The target is an EthD domain-containing protein from Flavobacteriaceae.

Target sequence: MIKLTVLYPNNADVKFDKEYYTKQHSQLLSELLGDAIVASDVNFGLTGATPYIAAPYVVIANLTFASLDSFEKSFGANAAAILADLPNFTNAQPLVQISEVV

Starting minibinder sequence: SRRESAEYVRRQFRAIAAAYASKGLKAIKSPRLRRELREAKRRFIEEFDRELEAAHRAGRPLQALALRRAFDFYAVVQALKKAN

This is the structural model for those sequences.
């Protein structure tokens, strides 16, 4: 299985609309990618390693796909629509990692 | 084919860059910064076209390149908005 991880950095200037993300953006992903998504989760940062440290990421989102080919076909076909939604919920530049699930 | 895939990815990147620039131009009032944004979009499209051609010839992942360059351009748009 392949996991797409999207990490939204936390800093003094970050703006992130959690309601838009969990409702409108999540619905967009479901509509465009639905059958290809094996599993998903969204995580709102609480703290870093200790309660005195701000979470390094305001949001971490994970999408799991059956294979790299499935990811490329589904996300690739919809990338323009998905990425165009970014300004509607954040000013962050996300970090992206594609991983194999073992 | 790879030629068809590269053309598809090129069109996708141009659409993403246009969407990011359009949102940026709605927020930026400075004529100089608006001009800089339009120039940055043109530069990113030109650079992406060259990088995409090279990646296609080398058999490298085209979607990963497009994703990275889209986020790089978005960072430029956000920096120009902050300078406004």
């Amino acid at each position: 299985m392949i996991k797409l991880t999207v990490l939204y950095p936390n800093n003094a200037d970050v703006k992130f609309d959690k309601e838009y993300y969990t409702k409108q953006h999540s619905q967009l992903l479901s509509e465009l990618l639905g059958d290809a998504i094996v599993a998903s989760d969204v995580n709102f940062g609480l703290t870093g390693a200790t309660p005195y440290i701000a979470a390094p990421y305001v949001v971490i989102a994970n999408l799991t796909f059956a294979s790299l080919d499935s990811f490329e076909k589904s996300f690739g076909a919809n990338a323009a629509a998905i990425l165009a939604d970014l300004p509607n919920f954040t000013n962050a530049q996300p970090l992206v990692q594609i991983s194999e699930v073992v | 084919s790879r030629r068809e895939s590269a053309e598809y990815v090129r069109r996708q990147f141009r659409a993403i860059a246009a969407a990011y620039a359009s949102k940026g131009l709605k927020a930026i009032k400075s004529p100089r910064l608006r001009r800089e944004l339009r120039e940055a979009k043109r530069r990113f499209i030109e650079e992406f076209d060259r990088e995409l051609e090279a990646a296609h010839r080398a058999g490298r992942p085209l979607q990963a390149l497009a994703l990275r360059r889209a986020f790089d351009f978005y960072a430029v748009v956000q920096a120009l908005k902050k300078a406004n």

Every structure and binding outcome here is computationally predicted, not measured.

## Candidate 1

Consider a binder with glycine in place of Tyr20 and proline in place of Leu67. Do these mutations raise, lower, or preserve predicted binding?

They lower it. In the parent sequence, Tyr20 lies against the target's Leu83, Leu86 and Pro87, and Leu67 against its Phe75, Leu83 and Val96. The candidate cannot be placed reliably, but both mutations remove hydrophobic bulk and may destabilize their helices.

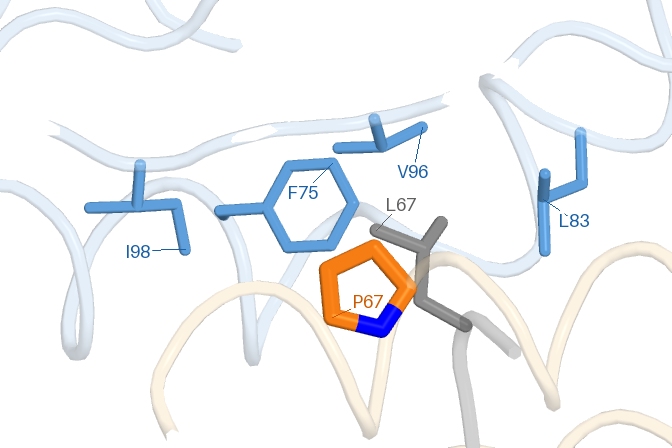
Proline in place of Leu67, with the old side chain gray, the new one orange, and the target's Phe75, Leu83, Val96 and Ile98 blue. Here and below, any dashes link polar atoms that lie close in one sampled model; the discussion ignores those that don't recur across predictions.

## Candidate 2

Where does a binder with proline in place of Ala64 stand relative to the parent sequence?

Behind it in predicted binding. Ala64 has no lasting target contact, and the candidate's position is uncertain. Proline lacks a backbone amide hydrogen, so it may distort the binder's third helix.

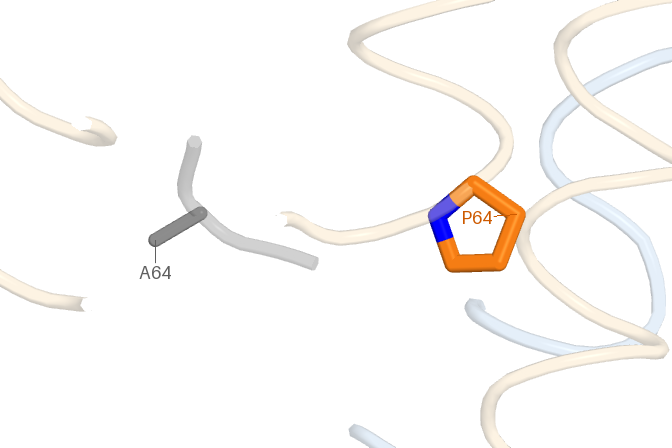
Proline in place of Ala64, overlaid on the parent's pose, with no target residue near enough to draw.

## Candidate 3

A binder with arginine in place of both Tyr8 and Ala75 is predicted to bind about as well as the parent sequence. True or false?

False; it is predicted to bind worse. Tyr8 hydrogen-bonds to the backbone of the target's Ala77, and Ala75 rests against the target's Gln93. Long, charged arginine may crowd either site, but no dependable pose emerges to show this.

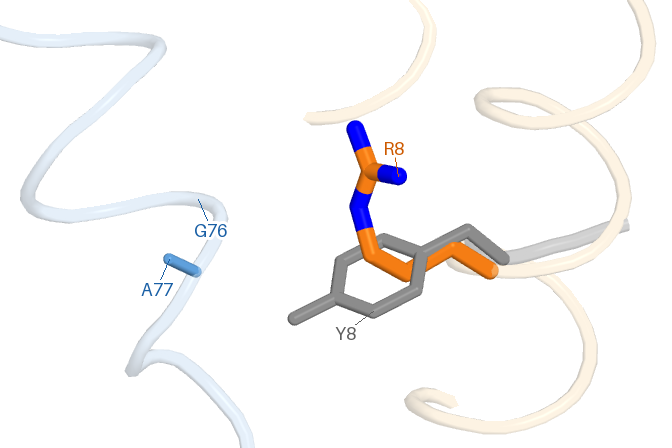
Arginine in place of Tyr8, overlaid on the parent's pose beside the target's Gly76 and Ala77.

## Candidate 4

Consider phenylalanine in place of the binder's Gln78. Does predicted binding rise, fall, or hold?

It falls. Gln78 sits against Asn91 in a target loop. The candidate's placement is unresolved, though a nonpolar ring plausibly makes a poor neighbour for that polar residue.

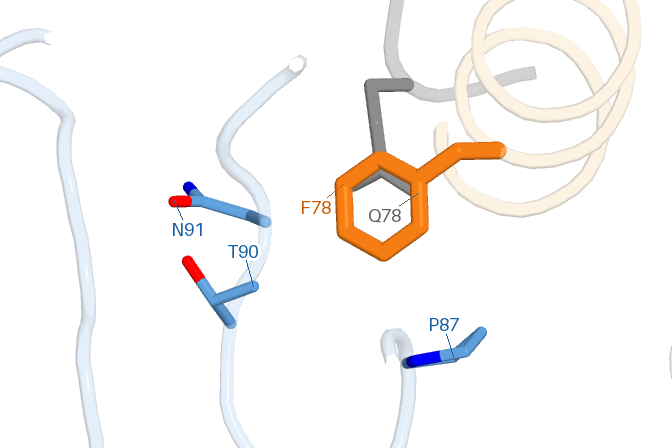
Phenylalanine in place of Gln78, with the target's Pro87, Thr90 and Asn91.

## Candidate 5

How does a binder with leucine in place of Ile16 and histidine in place of Phe71 compare with the parent sequence?

It trails in predicted binding. Ile16 meets the target's Ala80 and Leu83, while the binder's Phe71 nestles among the target's Leu83, Leu86, Gln93, Pro94 and Val96. Histidine may be too polar for this largely hydrophobic patch, but the new contacts are uncertain and neither mutation is tested alone.

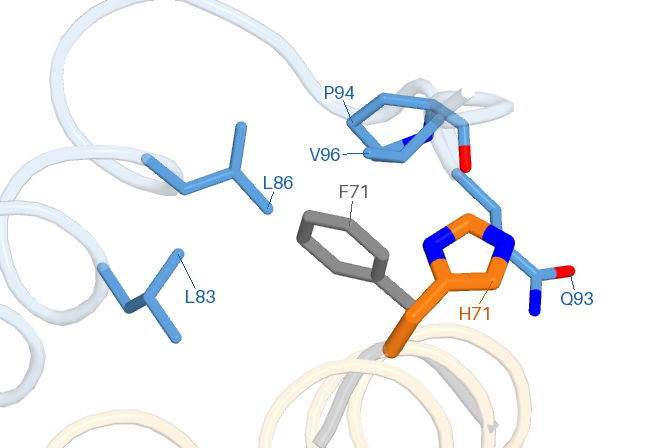
Histidine in place of the binder's Phe71, overlaid on the parent's pose with the target's Leu83, Leu86, Gln93, Pro94 and Val96.

## Candidate 6

True or false: valine in place of the binder's Phe71, with tryptophan in place of its Tyr74, leaves predicted binding about equal?

False; predicted binding weakens. Tyr74 lies along the target's Leu86, Pro87, Asn91 and Ala92 and hydrogen-bonds to the backbone of its Thr90. Without a trustworthy pose, one can only infer that tryptophan misses that bond or that valine underfills the space phenylalanine leaves.

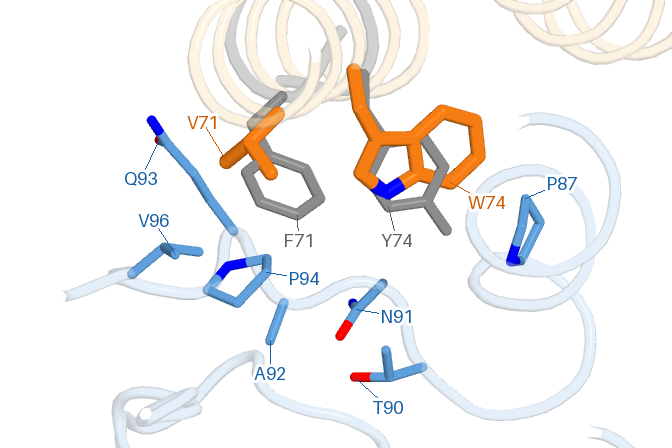
Tryptophan in place of Tyr74 and valine in place of Phe71, with the target's Pro87, Thr90, Asn91, Ala92, Gln93, Pro94 and Val96.

## Candidate 7

Consider leucine in place of Ala66, in the binder's third helix. Does it raise, lower, or preserve predicted binding?

It raises it greatly, and this candidate becomes the parent sequence. Alanine makes no consistent target contact, and leucine only grazes the target's Ala79. So light a touch does not explain the gain, though the larger hydrophobic side chain might steady the edge of the interface.

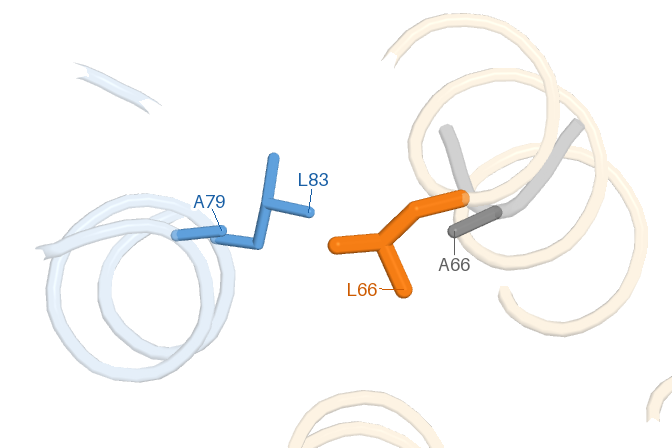
Leucine in place of Ala66, with the target's Ala79 and Leu83.

## Candidate 8

Where does a binder with glutamate in place of Tyr8 and tryptophan in place of Tyr20 stand against the parent sequence?

Far behind in predicted binding. Glutamate gives up the hydrogen bond to the target's Ala77. Tryptophan keeps tyrosine's hydrogen bond to the backbone of the target's Leu83 but loses contact with its Pro87. The larger ring may fit poorly, although this pairing cannot separate the two effects.

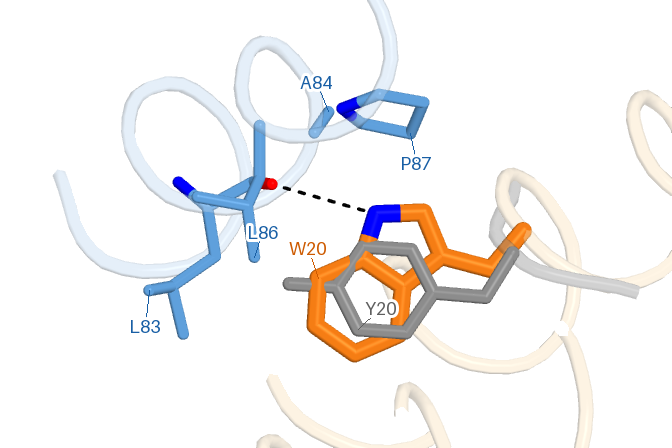
Tryptophan in place of Tyr20, with the target's Leu83, Ala84, Leu86 and Pro87.

## Candidate 9

A binder with histidine in place of Ser5 and valine in place of Gln63 matches the parent sequence in predicted binding. True or false?

False; it is predicted to bind better, and both mutations carry forward. Histidine hydrogen-bonds to the target's Glu72, where serine had no regular partner. Valine keeps glutamine's contacts with the target's Glu72 and Gly76 and adds the target's Phe71 and Phe75, natural company for a nonpolar side chain. The binder's backbone at positions 62 and 63 also bonds to Glu72, and its Pro61 meets the target's Leu68. Either mutation, or both, could supply the gain.

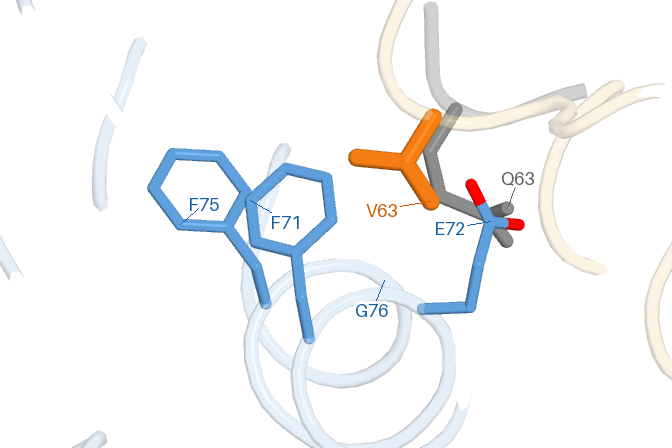
Valine in place of Gln63, with the target's Phe71, Glu72, Phe75 and Gly76.

## Candidate 10

Consider lysine in place of Tyr20 and valine in place of Leu62 in the binder. What happens to predicted binding?

It drops sharply. Valine retains the backbone hydrogen bond to the target's Glu72, but lysine keeps none of tyrosine's contacts, and the binder's nearby Lys23 lets go of the target's Pro87 and Asn88. Uncovering this patch without compensation may be the cost, though valine could contribute.

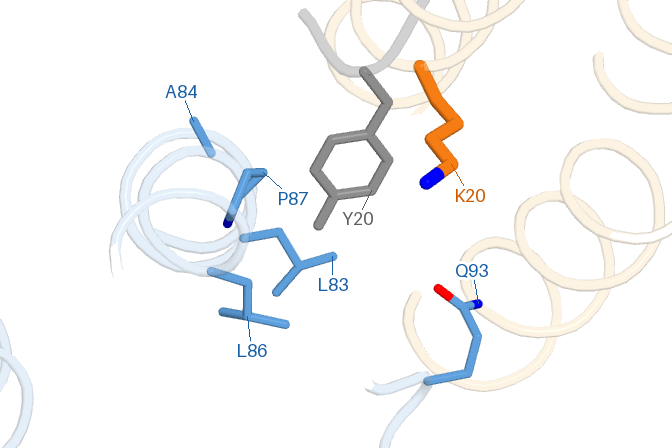
Lysine in place of Tyr20, with the target's Leu83, Ala84, Leu86, Pro87 and Gln93.

## Candidate 11

Does methionine in place of Gln12 put the binder ahead of, behind, or level with the parent sequence?

Behind, by prediction. Glutamine hydrogen-bonds to the target's backbone at Gly76 and Ala80. Methionine covers the same stretch without those bonds, and the binder's backbone bonds to the target's Glu72 also disappear. The site seems to reward a polar amide over packing alone.

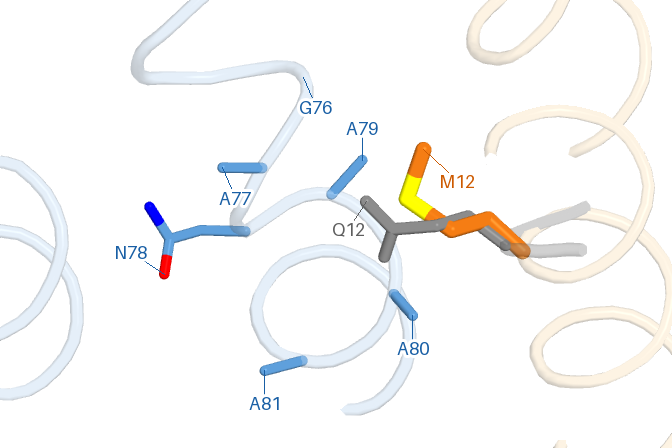
Methionine in place of Gln12, with the target's Gly76 through Ala81.

## Candidate 12

True or false: glutamate in place of the binder's Asp72 leaves predicted binding about the same?

True, and the parent sequence stays. Aspartate hydrogen-bonds to the target's Gln93, which the longer glutamate merely brushes. The bond from the binder's Lys23 to the target's Asn88 also lapses, suggesting that neither is essential.

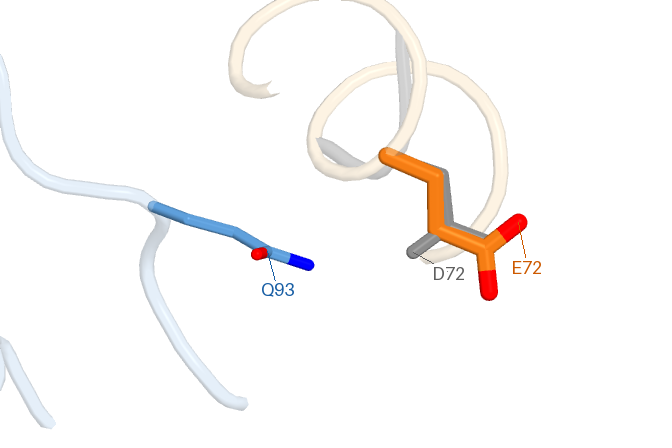
Glutamate in place of Asp72, with the target's Gln93.

## Candidate 13

Consider a binder with asparagine in place of Ile16 and isoleucine in place of Leu62. Is predicted binding raised, lowered, or preserved?

Lowered. Position 62 keeps its backbone bond to the target's Glu72. Asparagine still touches the target's Leu83 but loses Ala80, and the binder's Gln12 no longer bonds to the target's Gly76. A small polar residue probably suits this nonpolar helix face poorly, though it is not tested alone.

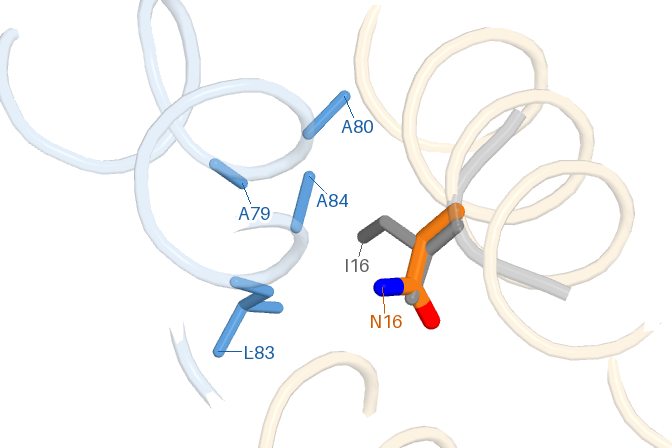
Asparagine in place of Ile16, with the target's Ala79, Ala80, Leu83 and Ala84.

## Candidate 14

Where does methionine in place of Tyr74 leave the binder relative to the parent sequence?

Far behind in predicted binding. Methionine reaches only the target's Leu86, abandoning Pro87, Asn91, Ala92 and the hydrogen bond to Thr90. Tyrosine's broad ring and terminal hydroxyl appear well matched to this corner, where the target's helix gives way to a loop.

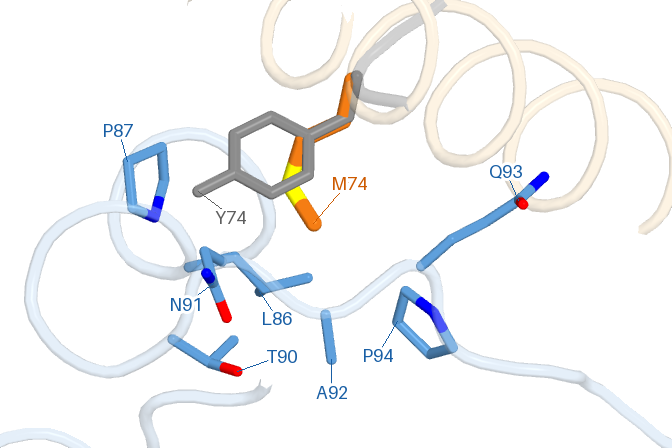
Methionine in place of Tyr74, with the target's Leu86, Pro87 and Thr90 through Pro94.

## Candidate 15

A binder with tryptophan in place of Val63 is expected to bind about as well as the parent sequence. True or false?

False; it is expected to bind worse. Tryptophan reaches the target's Ile98 and bonds to its Glu72, but leaves its Gly76. The binder also loses the His5 bond to Glu72, the Gln12 bond to the target's Ala80, and the Pro61 contact with the target's Leu68. The bulky ring probably displaces its neighbours.

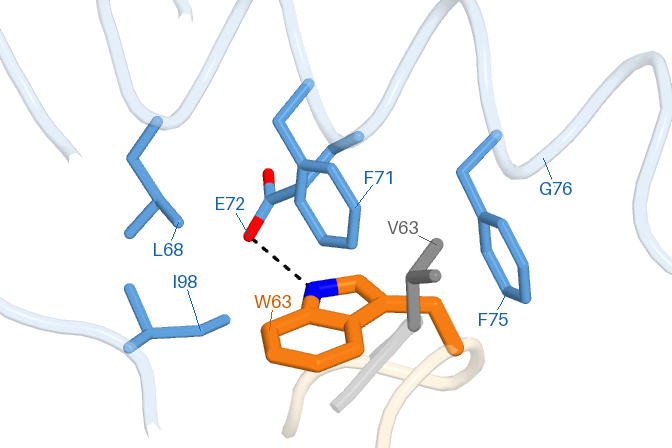
Tryptophan in place of Val63, with the target's Leu68, Phe71, Glu72, Phe75, Gly76 and Ile98.

## Candidate 16

Consider glutamate in place of Tyr8 and glycine in place of Ala75 in the binder. Do they raise, lower, or preserve predicted binding?

They raise it, and both join the parent sequence. Glutamate only skims the target's Gly76 and Ala77, and glycine its Gln93, so their own diminished contacts do not explain the result. Elsewhere, the binder's Ile16 and Leu66 gain the target's Ala79, and Leu67 gains the target's Val96, perhaps because the helices settle more snugly. Glutamate's presence here also points to tryptophan as the likelier problem in candidate 8.

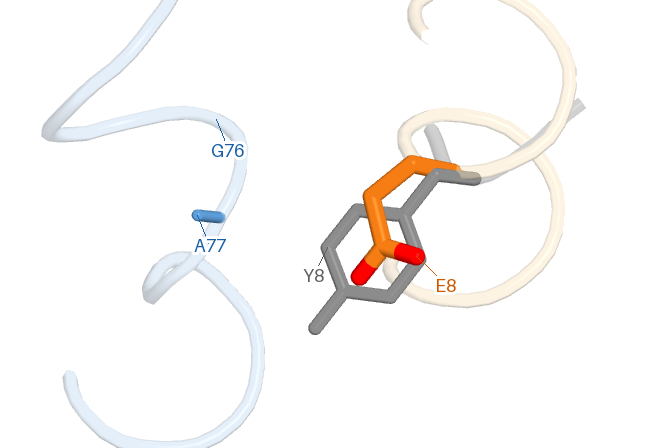
Glutamate in place of Tyr8, with the target's Gly76 and Ala77.

## Candidate 17

How does a binder with tyrosine in place of Ile16 and serine in place of Tyr20 stand against the parent sequence?

Level in predicted binding, so neither mutation is kept. Serine loses Tyr20's contacts, while the new Tyr16 lies against the target's Ala80 and Leu83. A ring one helical turn away may compensate for the one removed.

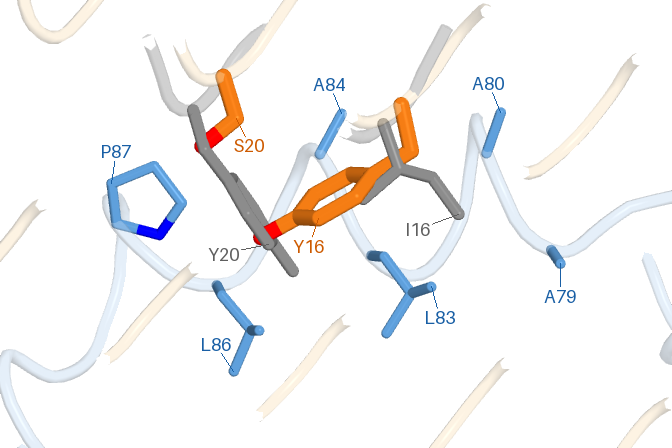
Tyrosine in place of Ile16 and serine in place of Tyr20, with the target's Ala79, Ala80, Leu83, Ala84, Leu86 and Pro87.

## Candidate 18

True or false: a binder with arginine in place of Gln78 is predicted to bind about as well as the parent sequence?

True, and glutamine stays. Arginine keeps the contact with the target's Asn91 and adds a hydrogen bond to its backbone, while the binder's Phe71 loses the target's Val96. Either long polar side chain seems acceptable here.

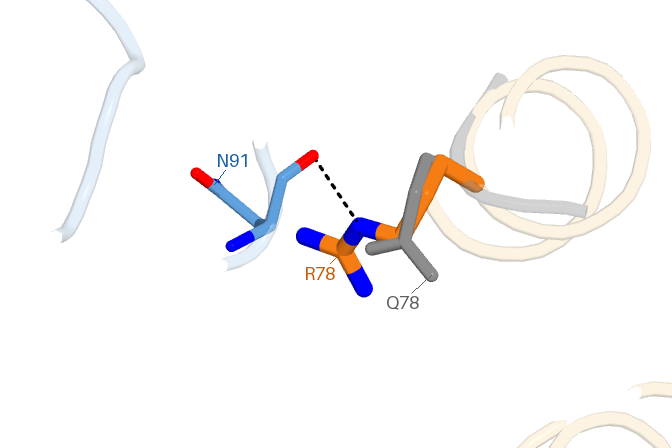
Arginine in place of Gln78, with the target's Asn91.

## What the predictions favor

Candidate 16 is the best overall, with a confidently modelled interface and far better predicted binding than the start. It carries histidine in place of Ser5, glutamate in place of Tyr8, valine in place of Gln63, leucine in place of Ala66 and glycine in place of Ala75.

Final sequence: SRREHAEEVRRQFRAIAAAYASKGLKAIKSPRLRRELREAKRRFIEEFDRELEAAHRAGRPLVALLLRRAFDFYGVVQALKKAN

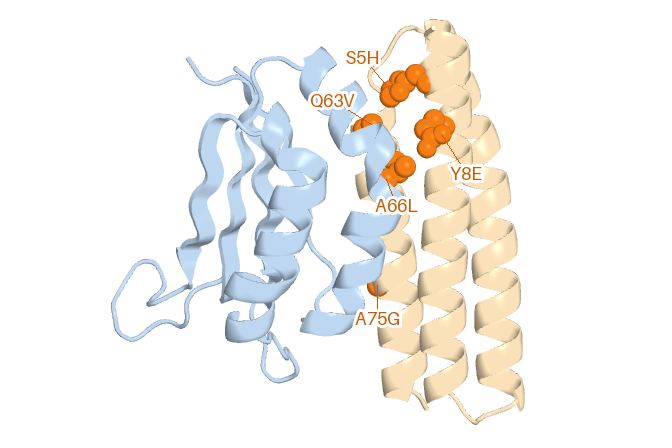
The final complex, with the target pale blue, the binder pale orange, and side chains that differ from the start as orange spheres.

The predictions favor hydrophobic coverage of the target's helical face from Phe71 to Pro87 and its adjoining Pro94 and Val96. The binder supplies this through Ile16, a compact Val63, Leu66, Leu67 and Phe71, with leucine at 66 giving the largest gain. They also favor the binder's Tyr74 against the target's loop and Tyr20 against its helix, although tyrosine at 16 with serine at 20 does about as well.

Around this core, the favored binder has Gln12 bonding to the target's backbone, His5 and backbone groups meeting the target's Glu72, and a long polar residue at 78. Single mutations argue against methionine at binder positions 12 or 74, tryptophan at 63, proline at 64 and phenylalanine at 78. Paired mutations argue more tentatively against proline at 67, asparagine at 16, histidine or valine at 71, and replacing Tyr20 without compensation.